Scientist: The target is an Arm DNA-binding domain-containing protein from Bacteroidota, possibly just one domain of it: MKSNFHLLFYIRKQKNYKGSTMPIYMRITVNGKRADMSAGRDCDPTKWNSHSGRGIGTKEEIKALNNYLDSLQTKLQNAHYRA

The starting binder is a nanobody, numbered sequentially rather than by an antibody scheme: EVQLQASGGGLVQPGGSLRLSCAASGITVEYAQMSWYRQAPGKQREVVATIFIADNTDYQDSVEGRFTISRDMAKNTVYLQMNSLKPEDTAVYFCNAETPFEGLSDYWGQGTQVTVSS

Backbone model:
Amino acid sequence: MKSNFHLLFYIRKQKNYKGSTMPIYMRITVNGKRADMSAGRDCDPTKWNSHSGRGIGTKEEIKALNNYLDSLQTKLQNAHYRA
Amino acid sequence: EVQLQASGGGLVQPGGSLRLSCAASGITVEYAQMSWYRQAPGKQREVVATIFIADNTDYQDSVEGRFTISRDMAKNTVYLQMNSLKPEDTAVYFCNAETPFEGLSDYWGQGTQVTVSS
């Protein structure tokens, strides 16, 4: 089995953030080496579940966000295990 | 060894177009966050366009609608199509790659000069 792969999506709290949405980041850990980078989408922090790393609710924009995050996770897992 | 080789710069008139290329080796552009940055004389390097691992894109406000970032997986190459060029787009343009599989790794190409002048 190749090395352990872990992925977490999170919102980074920012001082003085003025928008209604905040950037989503992803933390990728492989063999204890951690990388944080933008996930490429934003979310309203009041509609974010930090435990699941997904948006909360049934509105179309939240469903689209969660589909995007699911796809991104699958792509990264595939890249890791195929490498 | 990771290499990013940027090319396609040049001198063009206002309103003209150029396509920049960034050929990568040692990494796979499909699984990297790829960006174009630019640096004008006396100014800080700034991000112009990013293509994320999931293929969505983001642009600096001043270039949105005029510039398009894309990638060709078969050629392992990233492009910046620059249309409707303005004198304020004059800068050295740099290709950047970030990969997350051995900690955060950050790679830079050499710059290519773009000059927009009548």

Where do they meet?

Colleague: On a target helix carrying Tyr68, Leu72, Lys75, Leu76, Ala79 and His80, on strands carrying Ile28, Ala35 and Met37, and at loop residue Gly40. The binder's CDR1 spans helix and strands, as does CDR3, while CDR2 reaches the helix and Gly40. All structures and outcomes here come from computation, not from an assay. Each mutant is compared with the parent, the best design so far.

Scientist: In the binder, CDR2's Phe52 rests on target Gly40 and CDR3's Glu98 grazes target Met37. Does p.Phe52Tyr/p.Glu98Asn give the target a stronger partner?

Colleague: No, a weaker one is predicted. Both contacts persist, so they don't explain the loss.

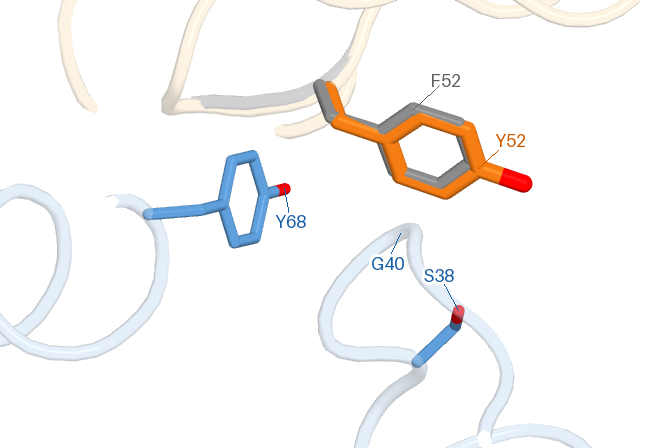
The change p.Phe52Tyr near target Ser38, Gly40 and Tyr68, with old side chains gray, new ones orange and target residues blue. These views use one predicted model apiece and draw its polar contacts as dashes; the discussion ignores those that don't recur across predictions.

Scientist: CDR3's Pro100 lies against target Ile28 and Met37. How does p.Phe52Tyr/p.Pro100Leu alter binding?

Colleague: It erodes predicted binding. Tyr52 stays on Gly40, and Leu100 even adds target Ala35. Perhaps the loop misses proline's rigidity.

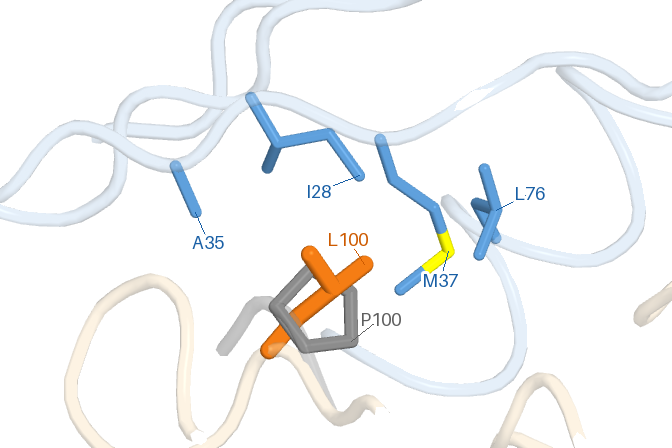
The change p.Pro100Leu near target Ile28, Ala35, Met37 and Leu76.

Scientist: CDR2's Asn56 hydrogen-bonds to the target's Gly40 backbone and Tyr68, and packs against that tyrosine. Is the interaction reinforced by p.Phe52Leu/p.Asn56His?

Colleague: No, likely left as is, so the parent stays. His56 rests on Gly40 without those bonds, and Leu52 only brushes that region. Binder Ile53 loses target Leu72, while binder Leu104 gains Met37, which may compensate.

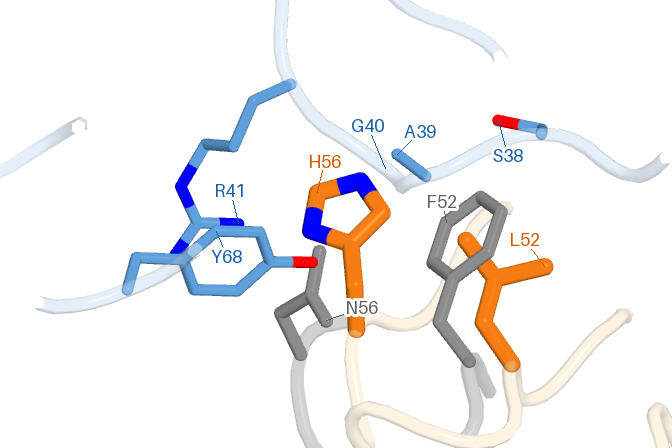
The changes p.Phe52Leu/p.Asn56His near target Ser38, Gly40 and Tyr68.

Scientist: CDR2's Ile53 contacts target Leu72, Lys75 and Leu76, with a backbone hydrogen bond to Lys75. After p.Ile53Phe/p.Pro100His, how well does the nanobody bind?

Colleague: Far less well, the prediction says, and no reliable pose emerges. Polar histidine may suit the greasy Ile28 and Met37 patch poorly, but either change could be responsible.

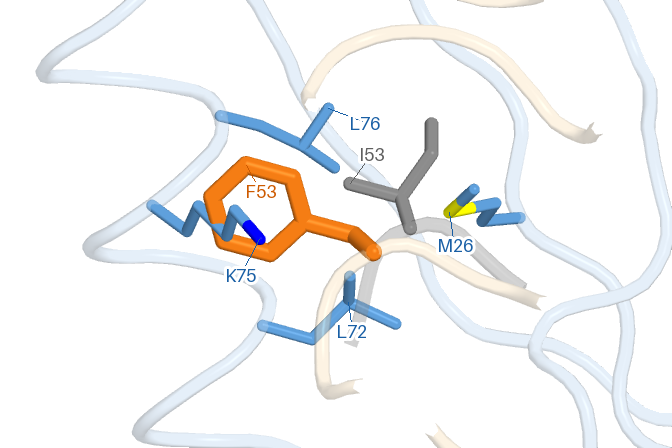
The change p.Ile53Phe, overlaid on the parent's pose, near target Met26, Leu72, Lys75 and Leu76.

Scientist: CDR1's Glu30 packs against target Lys75 and forms a salt bridge with it. Does p.Glu30Gln/p.Asn56Met undermine what the parent does well?

Colleague: Yes, severely in the model, leaving the pose uncertain. Glutamine lacks the charge and methionine cannot replace asparagine's hydrogen bonds, so losing both may be too much.

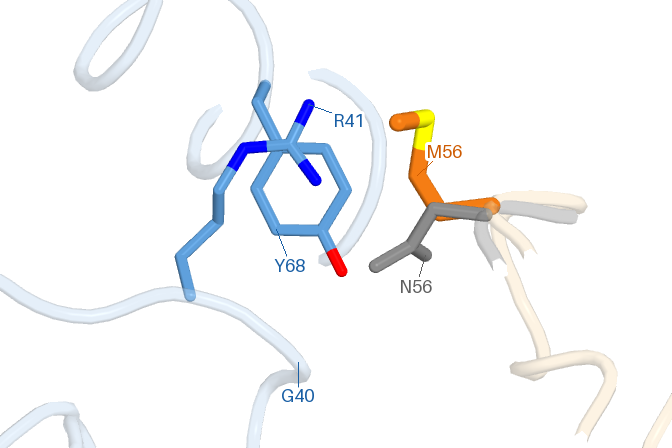
The change p.Asn56Met near target Gly40, Arg41 and Tyr68.

Scientist: CDR3's Leu104 sits on target Ala35. Would you estimate that p.Phe52Asp/p.Leu104Phe strengthens, weakens or preserves binding?

Colleague: Weakens, by this estimate. Both new residues only skim the target. Binder Asn56 gains a hydrogen bond to target Arg41 but loses its Gly40 bond and Tyr68 packing, and Ile53 loses Leu72. CDR2 seems less well seated.

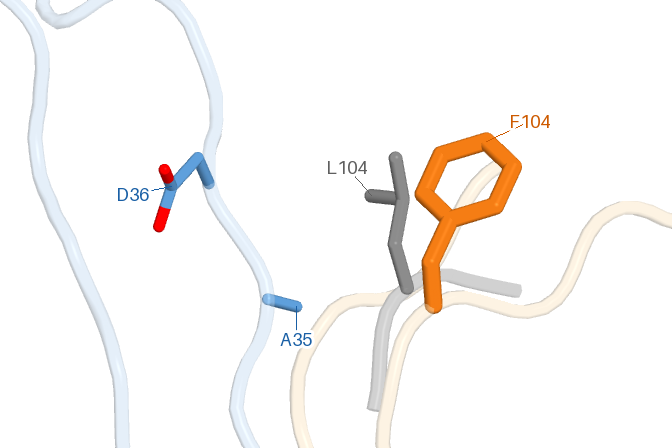
The change p.Leu104Phe near target Ala35 and Asp36.

Scientist: In CDR3, Glu102 brushes target Lys33, and Gly103 brushes Lys33, Arg34 and Ala35. Does p.Glu102Asp/p.Gly103Tyr make a stronger partner?

Colleague: No, a weaker one in the model. Asp102 loses contact, though Tyr103 packs against Lys33 and hydrogen-bonds to it. The loop may need glycine's backbone freedom more than an extra bond.

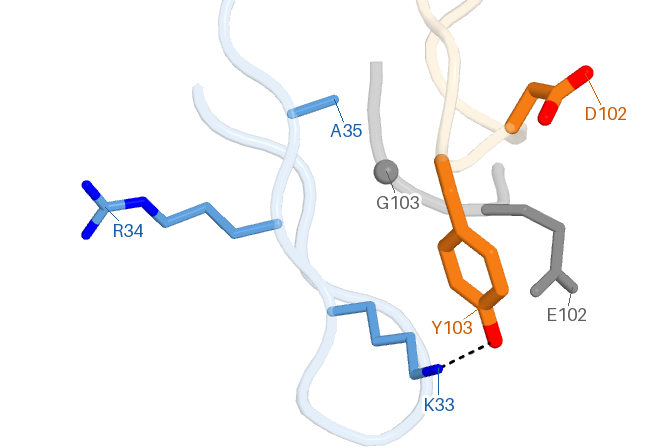
The changes p.Glu102Asp/p.Gly103Tyr near target Lys33, Arg34 and Ala35.

Scientist: CDR3's Phe101 covers target Leu76, Ala79 and His80. What does p.Phe101Ile/p.Gly103Lys do to binding?

Colleague: It erodes computed binding. Ile101 keeps only Ala79, and Lys103 finds no lasting partner. Binder Glu30 adds a backbone bond to Lys75 and Glu98 settles on Met37, but these apparently cannot replace the ring's broad coverage.

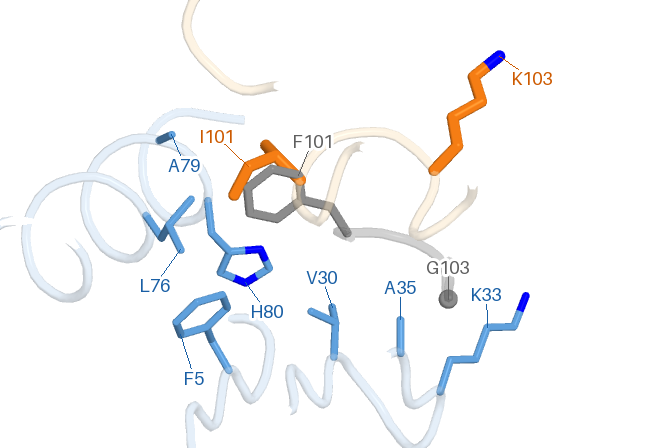
The changes p.Phe101Ile/p.Gly103Lys near target Lys33, Leu76, Ala79 and His80.

Scientist: At the same two positions, is the interaction reinforced by p.Phe101Tyr/p.Gly103Leu?

Colleague: No, likely badly undermined, with no dependable pose. The added hydroxyl may fit this largely nonpolar patch poorly, or leucine may strain the loop.

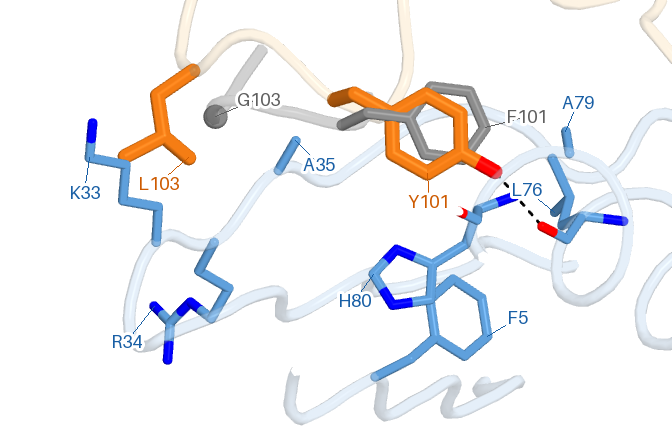
The changes p.Phe101Tyr/p.Gly103Leu near target Lys33, Ala35, Leu76 and His80.

Scientist: And how well does it bind after p.Phe101Met/p.Gly103Arg?

Colleague: Probably far less well than the parent. Met101 keeps Ala79 and His80 but loses Leu76, Arg103 makes no stable contact, and Glu30 again adds its backbone bond. A positive charge near target Lys33 and Arg34 may add to the cost.

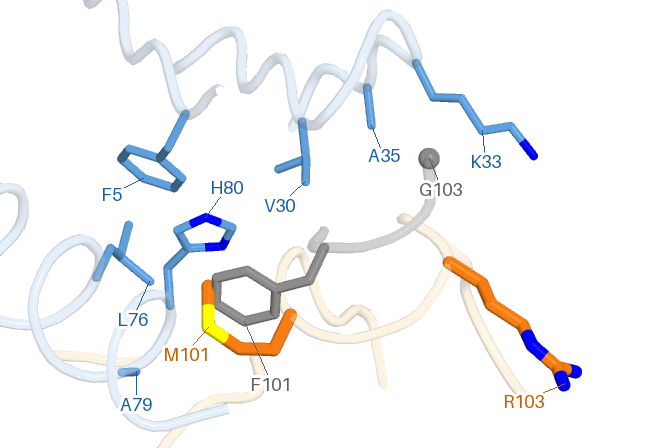
The changes p.Phe101Met/p.Gly103Arg near target Lys33, Leu76, Ala79 and His80.

Scientist: The binder's Gln33, in CDR1, leans on target Met37. Does p.Gln33Met/p.Phe101Leu undermine the parent's binding?

Colleague: Yes, it is predicted to. Met33 retains Met37, but Leu101 holds only Leu76. With Gly103 intact this time, the shrunken contact at 101 is a plausible cause.

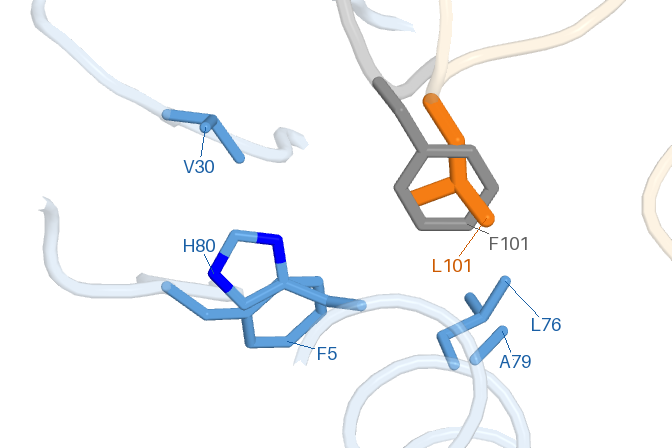
The change p.Phe101Leu near target Leu76, Ala79 and His80.

Scientist: CDR1's Tyr31 lies on target Lys75 and Ala79, with Ile53 on the same helix. What is your estimate for p.Tyr31Arg/p.Ile53Phe?

Colleague: Binding is preserved, by this estimate, and the parent stays. Arg31 packs on Ala79 and hydrogen-bonds to its backbone, while Phe53 shifts to target Met26, Met37 and Leu76. Glu30 loses its packing on Lys75, but binder framework Arg71 no longer sits near that like charge. Gains and losses seem to cancel, and Phe53 is tolerable in this pairing.

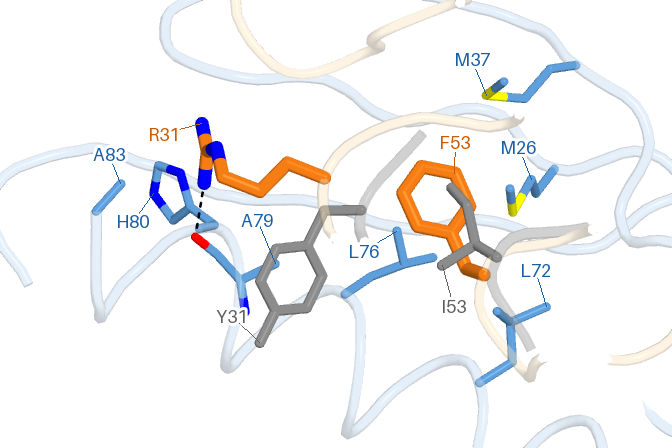
The changes p.Tyr31Arg/p.Ile53Phe near target Met26, Met37, Leu76 and Ala79.

Scientist: CDR2's Asp55 grazes target Lys75, and Phe52 rests on Gly40. Does p.Phe52Tyr/p.Asp55Gly give a stronger partner?

Colleague: Yes, a stronger one is predicted, and it becomes the parent. Tyr52 keeps Gly40 and Gly55 has no lasting contact, so contacts don't explain the gain. Glycine may ease the CDR2 turn; Tyr52 appeared in two weaker mutants, but neither change is tested alone.

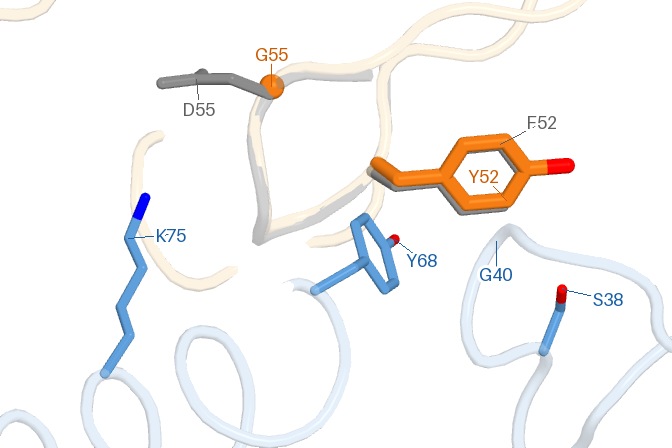
The changes p.Phe52Tyr/p.Asp55Gly near target Ser38, Gly40, Tyr68 and Lys75.

Scientist: In this parent, CDR2's Ala54 touches target Tyr68, and Phe101 still covers Leu76, Ala79 and His80. How does p.Ala54Asp/p.Phe101Leu affect binding?

Colleague: It sharply erodes predicted binding, and no convincing pose remains. Leu101 covered less of the helix earlier, and aspartate may bury a charge against Tyr68.

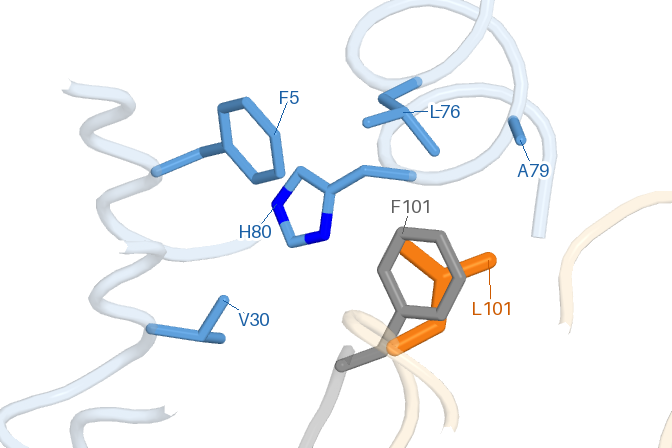
The change p.Phe101Leu near target Phe5, Leu76, Ala79 and His80.

Scientist: Back to Tyr31, on Lys75 and Ala79, and Gly103, beside the target's strand. Is the interaction reinforced by p.Tyr31Trp/p.Gly103Glu?

Colleague: No, likely greatly undermined, with the pose unresolved. Glutamate might complement target Lys33 and Arg34, but tryptophan's bulk or the lost glycine could outweigh that.

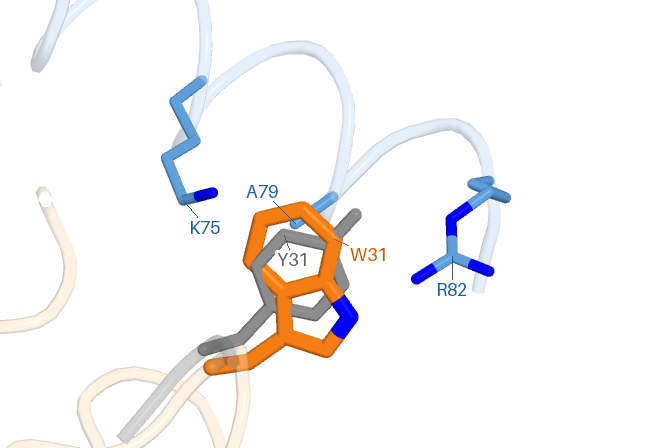
The change p.Tyr31Trp near target Lys75, Ala79 and Arg82.

Scientist: How well does it bind after p.Tyr31Trp/p.Gly103Pro instead?

Colleague: Probably far less well than the parent, again without a trustworthy pose. Proline restricts the backbone, but both mutants add Trp31 and remove glycine, so the causes remain entangled.

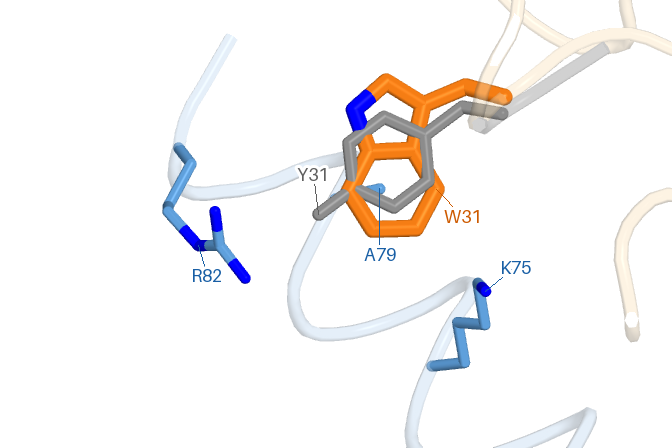
The change p.Tyr31Trp beside target Lys75, Ala79 and Arg82.

Scientist: Glu30 still pairs with Lys75, and Asn56 with Gly40 and Tyr68. Does p.Glu30Arg/p.Asn56Arg undermine the parent?

Colleague: Yes, heavily in the prediction, and the binder cannot be placed with confidence. The arginines may be repelled by target Lys75 and Arg41, besides displacing the original polar contacts.

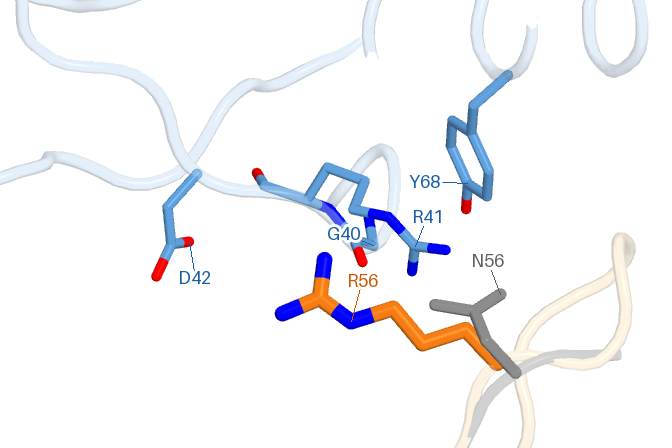
The change p.Asn56Arg, overlaid on the parent's pose, near target Gly40, Arg41, Asp42 and Tyr68.

Scientist: Tyr31 and Ile53 both contact target Lys75. Does p.Tyr31Phe/p.Ile53Arg strengthen, weaken or preserve binding?

Colleague: Weakens it greatly, by this estimate, with no firm pose. Phe31 loses only a hydroxyl, so I suspect the charge that Arg53 brings between the target's Leu72, Leu76 and Lys75.

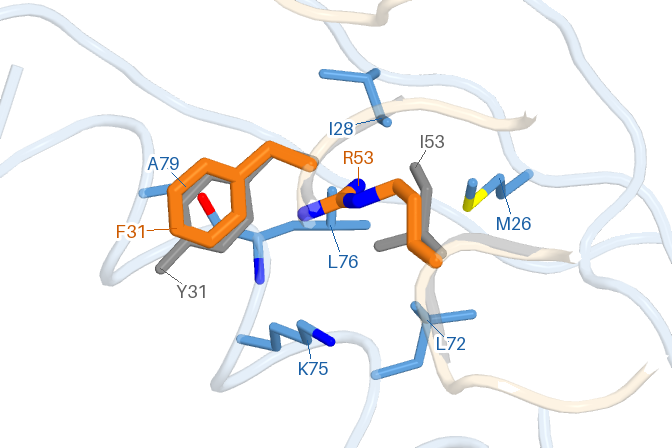
The changes p.Tyr31Phe/p.Ile53Arg, overlaid on the parent's pose, near target Leu72, Lys75, Leu76 and Ala79.

Scientist: Ala54 touches only Tyr68, and CDR2's Asp58 has no consistent contact. Does p.Ala54Leu/p.Asp58Lys give a stronger partner?

Colleague: Yes, a stronger one in the model, and it is carried forward. Leu54 spans target Tyr68, Ser71, Leu72 and Lys75, while Lys58 stays clear. Broader nonpolar packing on the helix is the likely reason, though the charge reversal could contribute.

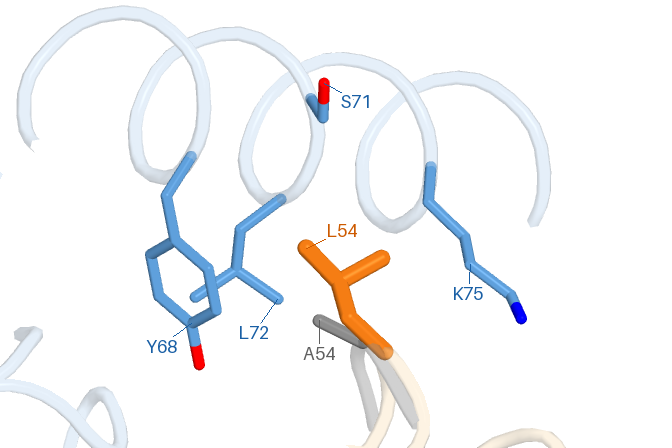
The change p.Ala54Leu near target Tyr68, Ser71, Leu72 and Lys75.

Scientist: Which design is best overall?

Colleague: That one, carrying p.Phe52Tyr/p.Ala54Leu/p.Asp55Gly/p.Asp58Lys, all in CDR2. It has a confidently modelled interface and is predicted to bind far better than the start: EVQLQASGGGLVQPGGSLRLSCAASGITVEYAQMSWYRQAPGKQREVVATIYILGNTKYQDSVEGRFTISRDMAKNTVYLQMNSLKPEDTAVYFCNAETPFEGLSDYWGQGTQVTVSS

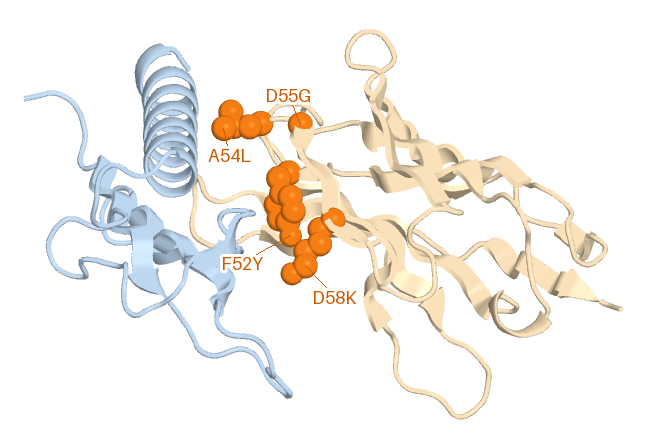
The final complex, with the target pale blue, the binder pale orange and side chains that differ from the start as orange spheres.

Scientist: So what does this target want from a binder?

Colleague: The predictions favor nonpolar coverage of its helix: binder Leu54 and Ile53 around target Tyr68, Leu72 and Lys75, Tyr31 by Ala79, and Phe101 across Leu76, Ala79 and His80. On the strands they favor Pro100 against Ile28 and Met37, and Leu104 on Ala35. Binder Glu30 supplies a negative charge for target Lys75, Asn56 hydrogen-bonds to Gly40 and Tyr68, and Tyr52 rests on Gly40, with glycine at 55 and 103. There is some latitude, since Arg31 with Phe53 and Leu52 with His56 keep pace in the model.

Changes always come in pairs, so individual blame is tentative. Still, the predictions favor leaving Phe101 and Gly103 alone, and avoiding tryptophan at 31, charges at 53 or 54, and the joint loss of Glu30 and Asn56.